How can a binder cover exposed hydrophobic side chains while also satisfying the charged groups beside them? That was the problem posed by a winged helix-turn-helix domain-containing protein from Enterobacterales, whose N-terminal region mixes leucines with arginines and glutamates.

Target sequence: MSPIEEIRFGEWRLYPALRLLLHRETAVQLTTRAFDVLLELIRAEGEPLSKDMLLTRVWGNEVVEENNLQAQISAIRRVLGKDRNLIVTEFGHGYRFAGILHHPSSSSSPQASPLVQSSALLTPLLGRG

Starting nanobody (VHH): QVQLVESGGGVVQPGRSLRLSCAASGSTSRIVGMGWYRQAPGKQRELVASIIIVLGRTNYADSVKGRFTISRDNSKNTMYLQMNSLKPEDTAVYYCYAFAIYRDPGGDYETETYWGQGTQVTVSS

Backbone model:
């Protein structure tokens, strides 16, 4: 099994597939929509996303008002606390993620793909239980 | 270390139901999330359902919403996936996973994902 995708920024870790956001070791609560907005901003890697683009990508073809997006941005900022400035408002253009992103380093093998190793497949190579 | 054992797979006709079980044992106190992935032949593995235990939040793939339900028993050592209205497209090996966080000796936080061996679900007439 391949490792689950992890995106790091500052003291935060985000796991898209698990829909999980951690601050250090603590799981942090976000609504489904707030999580999706945050993830879209992170995946844009510093490029601004317009309000219409975020509405389309997160809500699809649903008809929603822009204040729903503003509520999600506010919720994300509240969760980020002192790091709220990672979400930048680009007046007239939307929002962007301003943090420095780290993906798992290729040279520091964090763990090879965790094998499906109830049995620790006995390669002693990566034996975290 | 965490061991995960799935059960409940099998061969069923379309429209029928199955319930998968995932029993966790070992050092389960650091598990923060659990869930199910599936992989059909020749396809990429995909998330089916998850629980973030400490938040009590469940999530589902769009393809299974309304048909599948993830739950845990009161002991919190066994997770279930109730699969209703099964379709041929649900045919896959279903894997239970658990996601844990712990602090390593250097003071960094380390994450670990544990996987079961998988259980086959086949939906065909």
């Amino acid at each position: 099994m391949s490792p689950i995708e992890e995106i790091r920024f500052g003291e935060w870790r985000l796991y898209p597939a698990l829909r999980l956001l951690l601050h250090r070791e603590t799981a942090v609560q976000l609504t489904t929509r707030a999580f999706d907005v945050l993830l879209e901003l992170i995946r844009a890697e510093g490029e601004p996303l317009s309000k219409d683009m975020l509405l389309t990508r997160v809500w699809g073809n649903e008809v929603v008002e822009e204040n729903n997006l503003q509520a999600q941005i506010s919720a994300i900022r509240r969760v980020l606390g002192k790091d709220r400035n990672l979400i930048v408002t680009e007046f007239g253009h939307g929002y962007r993620f301003a943090g420095i992103l780290h993906h798992p380093s290729s040279s520091s093998s964090p763990q090879a793909s965790p094998l499906v190793q109830s049995s620790a497949l006995l390669t002693p190579l990566l034996g975290r239980g | 270390q965490v061991q995960l054992v799935e059960s409940g797979g099998g061969v069923v006709q379309p429209g029928r139901s199955l319930r998968l079980s995932c029993a966790a044992s070992g050092s389960t106190s650091r598990i923060v999330g659990m869930g199910w992935y599936r992989q059909a032949p020749g396809k990429q593995r995909e998330l089916v359902a998850s629980i973030i235990i400490v938040l009590g939040r469940t999530n589902y793939a769009d393809s299974v919403k309304g048909r599948f339900t993830i739950s845990r028993d009161n002991s919190k050592n066994t997770m279930y996936l109730q699969m209703n209205s099964l379709k041929p497209e649900d045919t896959a090996v279903y894997y239970c996973y658990a996601f844990a966080i712990y602090r390593d000796p250097g003071g960094d936080y380390e994450t670990e994902t544990y996987w079961g061996q998988g259980t086959q679900v086949t939906v065909s007439s």

All structures and changes in binding came from computation, not experiment. Residues were numbered sequentially along each chain, not by an antibody scheme.

Initially, binder Ile52, Tyr97, Phe99 and Ile101 covered target Leu18, Leu20 and Leu22, while framework residues met the target's N-terminus. Each round started from the baseline, the best design so far.

## Round 1: I52V

The predicted effect of I52V, in CDR2, was negative. Ile52 had rested against target Leu20, and the variant could not be placed reliably. Losing one carbon may have loosened the packing in this background.

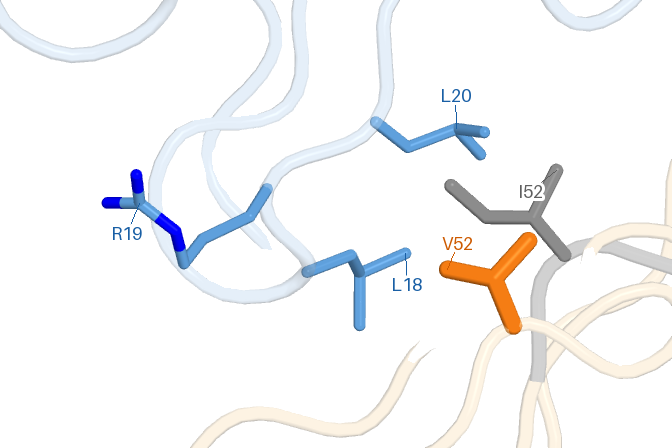
I52V beside target Leu18, Arg19 and Leu20, with the old side chain gray, the new one orange and target residues blue. Only one of the repeated predictions is pictured each time, with dashes for its possible hydrogen bonds; a bond that most other predictions lack is treated as absent in the text.

## Round 2: Four CDR3 replacements

Together, I101N, D104S, Y109P and E110P had a strongly negative predicted effect. Ile101 had touched target Leu22 and Glu25, and Tyr109 had hydrogen-bonded through its backbone to target Arg13; the other two made little contact. No dependable pose emerged, perhaps because the loop lost a hydrophobic residue while gaining two rigid prolines.

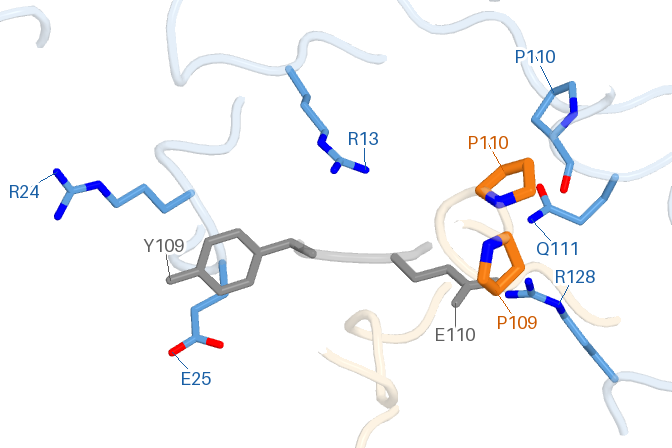
Y109P and E110P, overlaid on the earlier pose, near target Arg13, Arg24 and Glu25.

## Round 3: Y109K and Y114V

Pairing Y109K with Y114V in CDR3 was also predicted to be strongly negative. Tyr109 had lain against target Arg24 and Glu25, whereas Tyr114 had no consistent partner. Lysine might have been repelled by target Arg13 and Arg24, but there was no reliable complex to inspect.

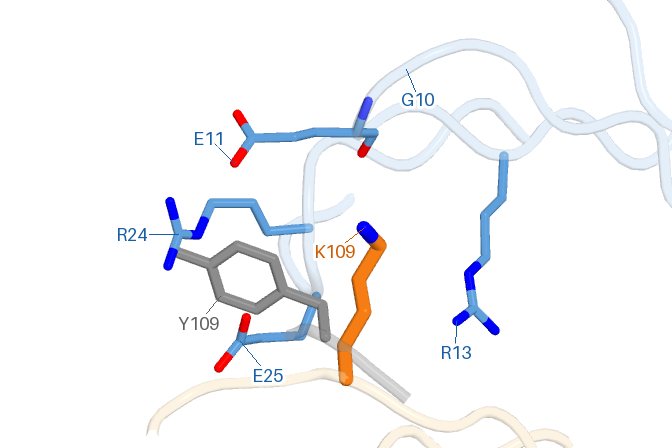
Y109K near target Arg13, Arg24 and Glu25.

## Round 4: R103N

R103N, in CDR3, had an essentially neutral predicted effect and was not kept. The salt bridge to target Glu25 disappeared, but the pose shifted and binder Tyr109 gained hydrogen bonds to target Arg13 and the Arg24 backbone, possibly compensating.

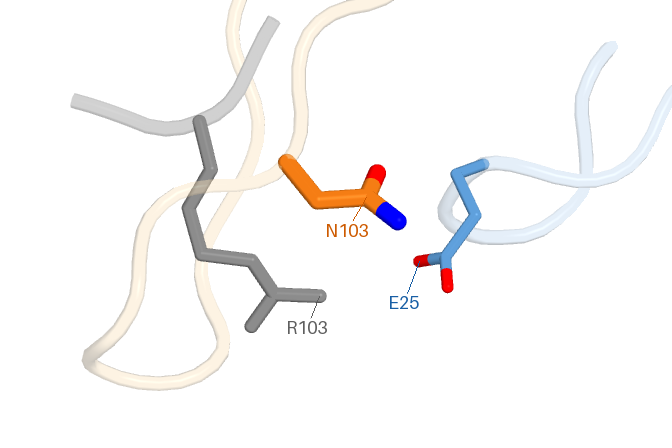
R103N beside target Glu25.

## Round 5: I52F and T111R

For I52F with T111R, the prediction was strongly negative, with no trustworthy pose. Phenylalanine may have crowded target Leu20. Alternatively, CDR3's Thr111, which had only grazed target Glu6, Arg13 and Tyr15, may have left too little room for arginine.

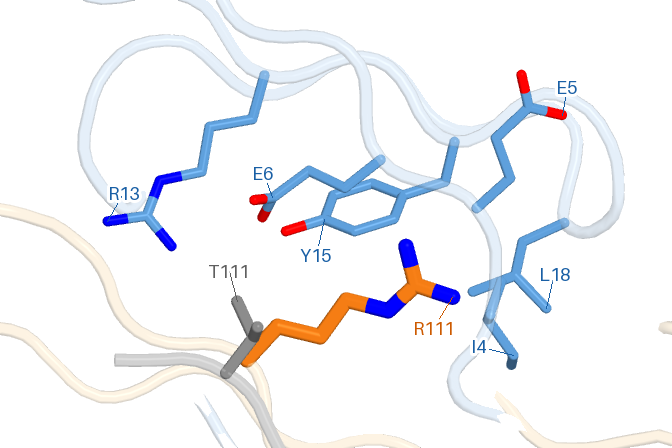
T111R, overlaid on the earlier pose, near target Glu6, Arg13 and Tyr15.

## Round 6: Four replacements in CDR2 and CDR3

A large negative predicted effect followed R57Y, R103Q, Y109F and T113D. Glutamine removed the charge paired with target Glu25, though round 4 had tolerated a similar loss. Aspartate put a charge where Thr113 had met hydrophobic target Ile4, a plausible cost, but the variant's placement was uncertain and no cause was isolated.

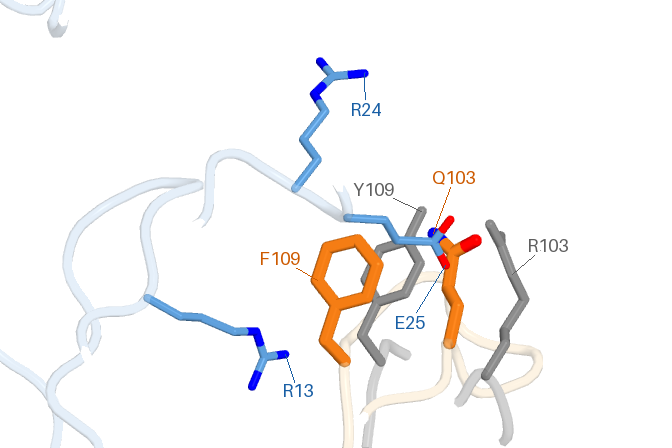
Y109F and R103Q near target Arg13, Arg24 and Glu25.

## Round 7: Y97W

Y97W, in CDR3, came out roughly neutral in the prediction. The larger ring kept target Leu18 and reached Ile4, and the shifted pose brought binder Leu47 against target Ala17. These extra contacts yielded no clear advantage, so the starting design remained the baseline.

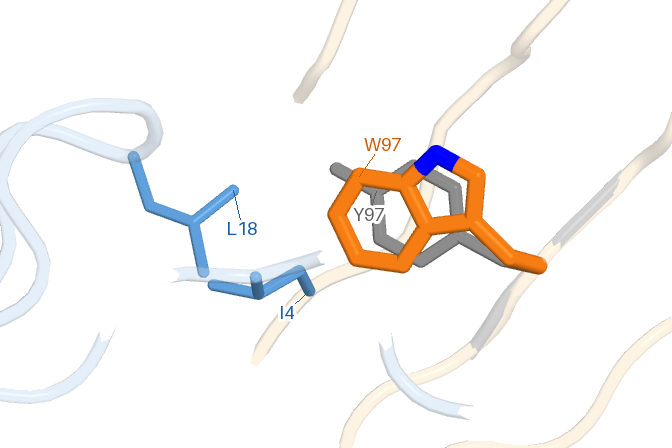
Y97W beside target Ile4 and Leu18, with the old binder overlaid on the new pose.

## Round 8: N59E and Y97F

N59E with Y97F had a positive predicted effect, and both entered the baseline. In CDR2, Glu59 added a salt bridge to the existing contact with target Arg19. Phe97, lacking tyrosine's hydroxyl, touched target Ile4 as well as Leu18. The pose shifted, adding hydrogen bonds from binder Arg57 and Thr111. Charge pairing, more hydrophobic packing or both could have helped.

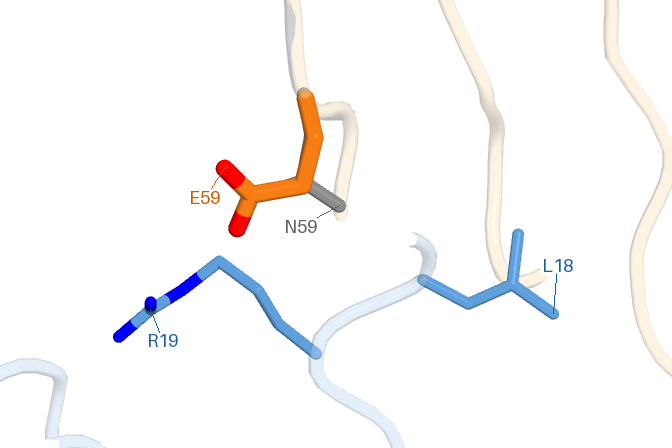
N59E beside target Leu18 and Arg19, with the old binder overlaid on the new pose.

## Round 9: E59W and E112S

The predicted effect of E59W with E112S was strongly negative, and no convincing complex formed. Tryptophan could not keep the salt bridge to target Arg19 and added considerable bulk. Since CDR3's Glu112 had no stable target contact, position 59 seemed the likelier cause.

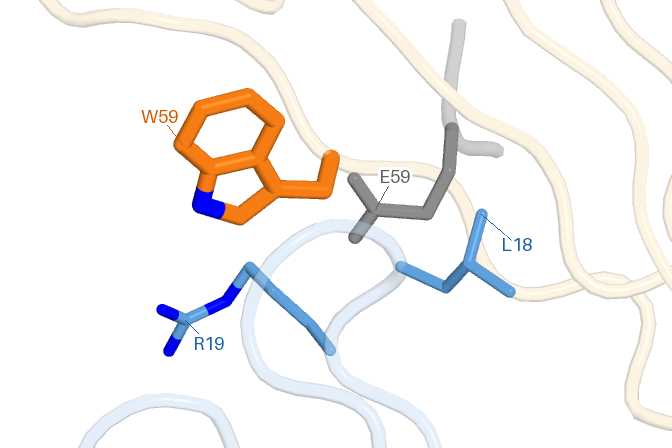
E59W beside target Leu18 and Arg19.

## Round 10: Positions 57, 97, 99 and 110

Combining R57F, F97V, F99M and E110N gave a strongly negative prediction, with no dependable pose. Arg57 had hydrogen-bonded to the target backbone at Leu18 and Arg19, while the two phenylalanines had covered target Ile4, Tyr15, Leu18 and Leu20. Disturbing both regions at once may have removed too much support.

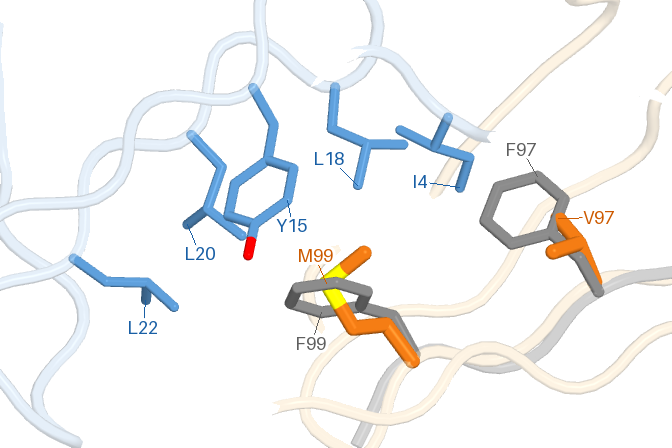
F99M and F97V near target Ile4, Tyr15, Leu18 and Leu20.

## Round 11: F99L

On its own, F99L in CDR3 had a large positive predicted effect and was carried forward. Leucine kept target Tyr15 but gave up Leu18 and Leu20. As the pose shifted, binder Arg45 gained a hydrogen bond to the backbone of target Pro3, while Glu59 lost its salt bridge and Ile101 left target Leu22. These contacts did not explain the gain; perhaps the smaller, branched side chain let the surfaces settle better.

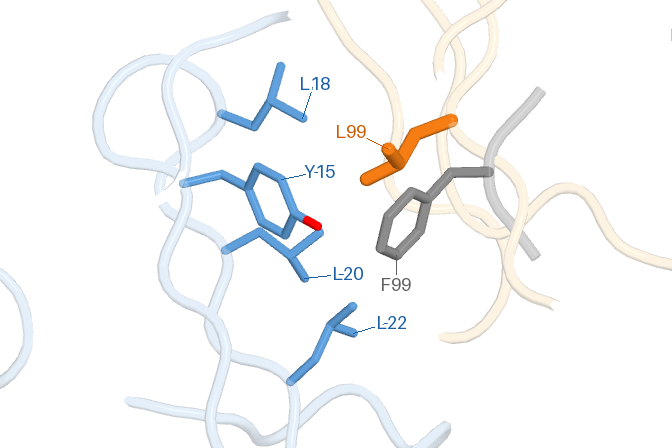
F99L near target Tyr15, Leu18, Leu20 and Leu22.

## Round 12: I52V and Y109P

The prediction for I52V with Y109P was positive, and both were kept. Val52 reached target Leu18 as well as Leu20, and Pro109 preserved tyrosine's contacts, including the backbone hydrogen bond to target Arg13. In the shifted pose, binder Ser50 engaged target Ala17 and Leu18. Both replacements had appeared in negative rounds, I52V by itself, so their value probably depended on the surrounding sequence.

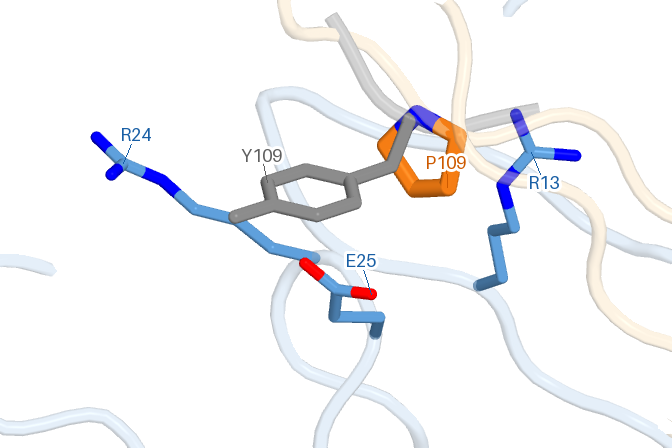
Y109P beside target Arg13, Arg24 and Glu25.

## Round 13: Positions 52, 59, 99 and 101

V52I, E59N, L99Y and I101N were together predicted to be strongly negative, leaving the pose unresolved. In the baseline, Glu59 had regained its salt bridge, Leu99 lay among target Ile4, Tyr15 and Leu18, and Ile101 again touched target Leu22. A bulky tyrosine or a polar asparagine may have disrupted those hydrophobic contacts.

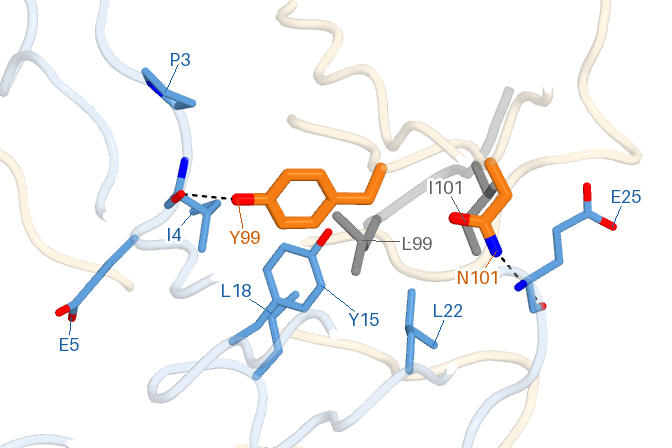
L99Y and I101N near target Ile4, Tyr15, Leu18, Leu22 and Glu25.

## Round 14: Replacements in all three CDRs

V32A, R57N, E59N and I101L produced a positive predicted effect, and all joined the baseline. Asn59 traded the salt bridge with target Arg19 for a hydrogen bond to the Ala17 backbone. Position 57 lost its bond to target Leu30, Leu101 kept only target Glu25, and position 32 still just grazed target Leu20. The shifted pose paired binder Arg30 with target Glu25 and binder Glu110 with target Arg13, salt bridges that may have outweighed the losses.

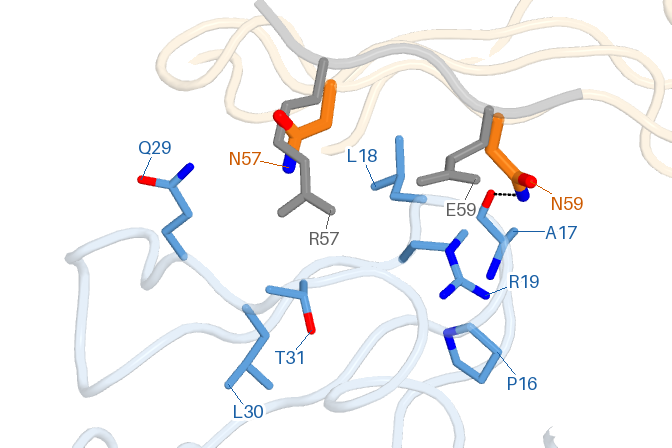
E59N and R57N near target Ala17, Leu18, Arg19 and Leu30.

## Round 15: S50R and R103K

With S50R and R103K, the predicted effect was strongly negative. Lys103 kept the salt bridge to target Glu25. In CDR2, Arg50 touched more of the target than serine had, but brought positive charge close to target Arg19. That repulsion may have driven the accompanying shift, which cost binder Arg30 its salt bridge and Asn59 its hydrogen bond.

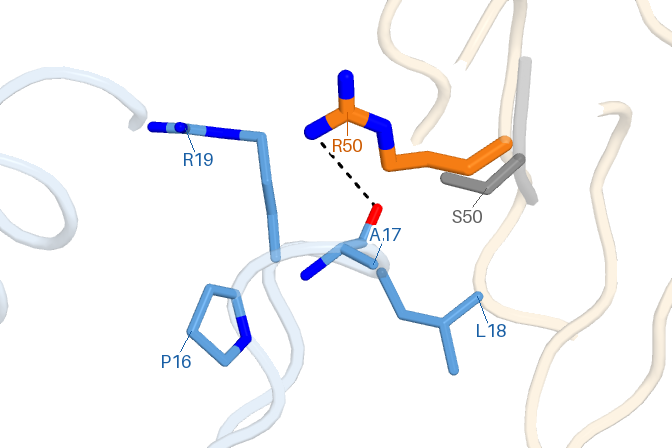
S50R beside target Ala17, Leu18 and Arg19.

## What the predictions favored

The best design came from round 14 and was predicted to be far better than the start. It carried V32A, I52V, R57N, Y97F, F99L, I101L and Y109P, with position 59 back to asparagine.

Final sequence: QVQLVESGGGVVQPGRSLRLSCAASGSTSRIAGMGWYRQAPGKQRELVASIVIVLGNTNYADSVKGRFTISRDNSKNTMYLQMNSLKPEDTAVYYCFALALYRDPGGDPETETYWGQGTQVTVSS

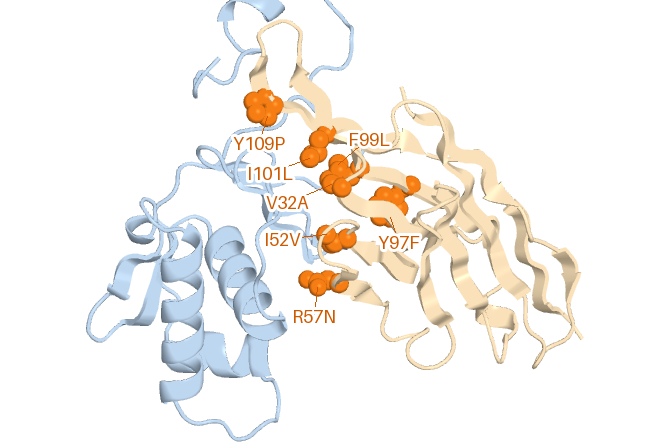
The final complex, with the target pale blue, the binder pale orange and side chains that differ from the start as orange spheres.

The predictions favored a hydrophobic center of moderate bulk: binder Val52, Phe97 and Leu99 against target Ile4, Tyr15, Leu18 and Leu20. Only Leu99 showed its benefit as a single replacement. Framework Tyr37, Arg45, Tyr95 and Trp115 held the target's N-terminus.

Around that center, they favored small polar residues, Ser50 and Asn59, bonded to the backbone of target Ala17. They also favored complementary charges, with binder Arg30 and Arg103 at target Glu25 and binder Glu110 at target Arg13, although Arg103 had been dispensable early on. At position 109, proline could supply the same contacts as tyrosine.

Disfavored designs placed positive charge near target arginines (binder positions 50, 109 and 111), large aromatics at 52, 59 or 99, asparagine at 101 or aspartate at 113. These warnings came mostly from combined replacements, so each remained tentative.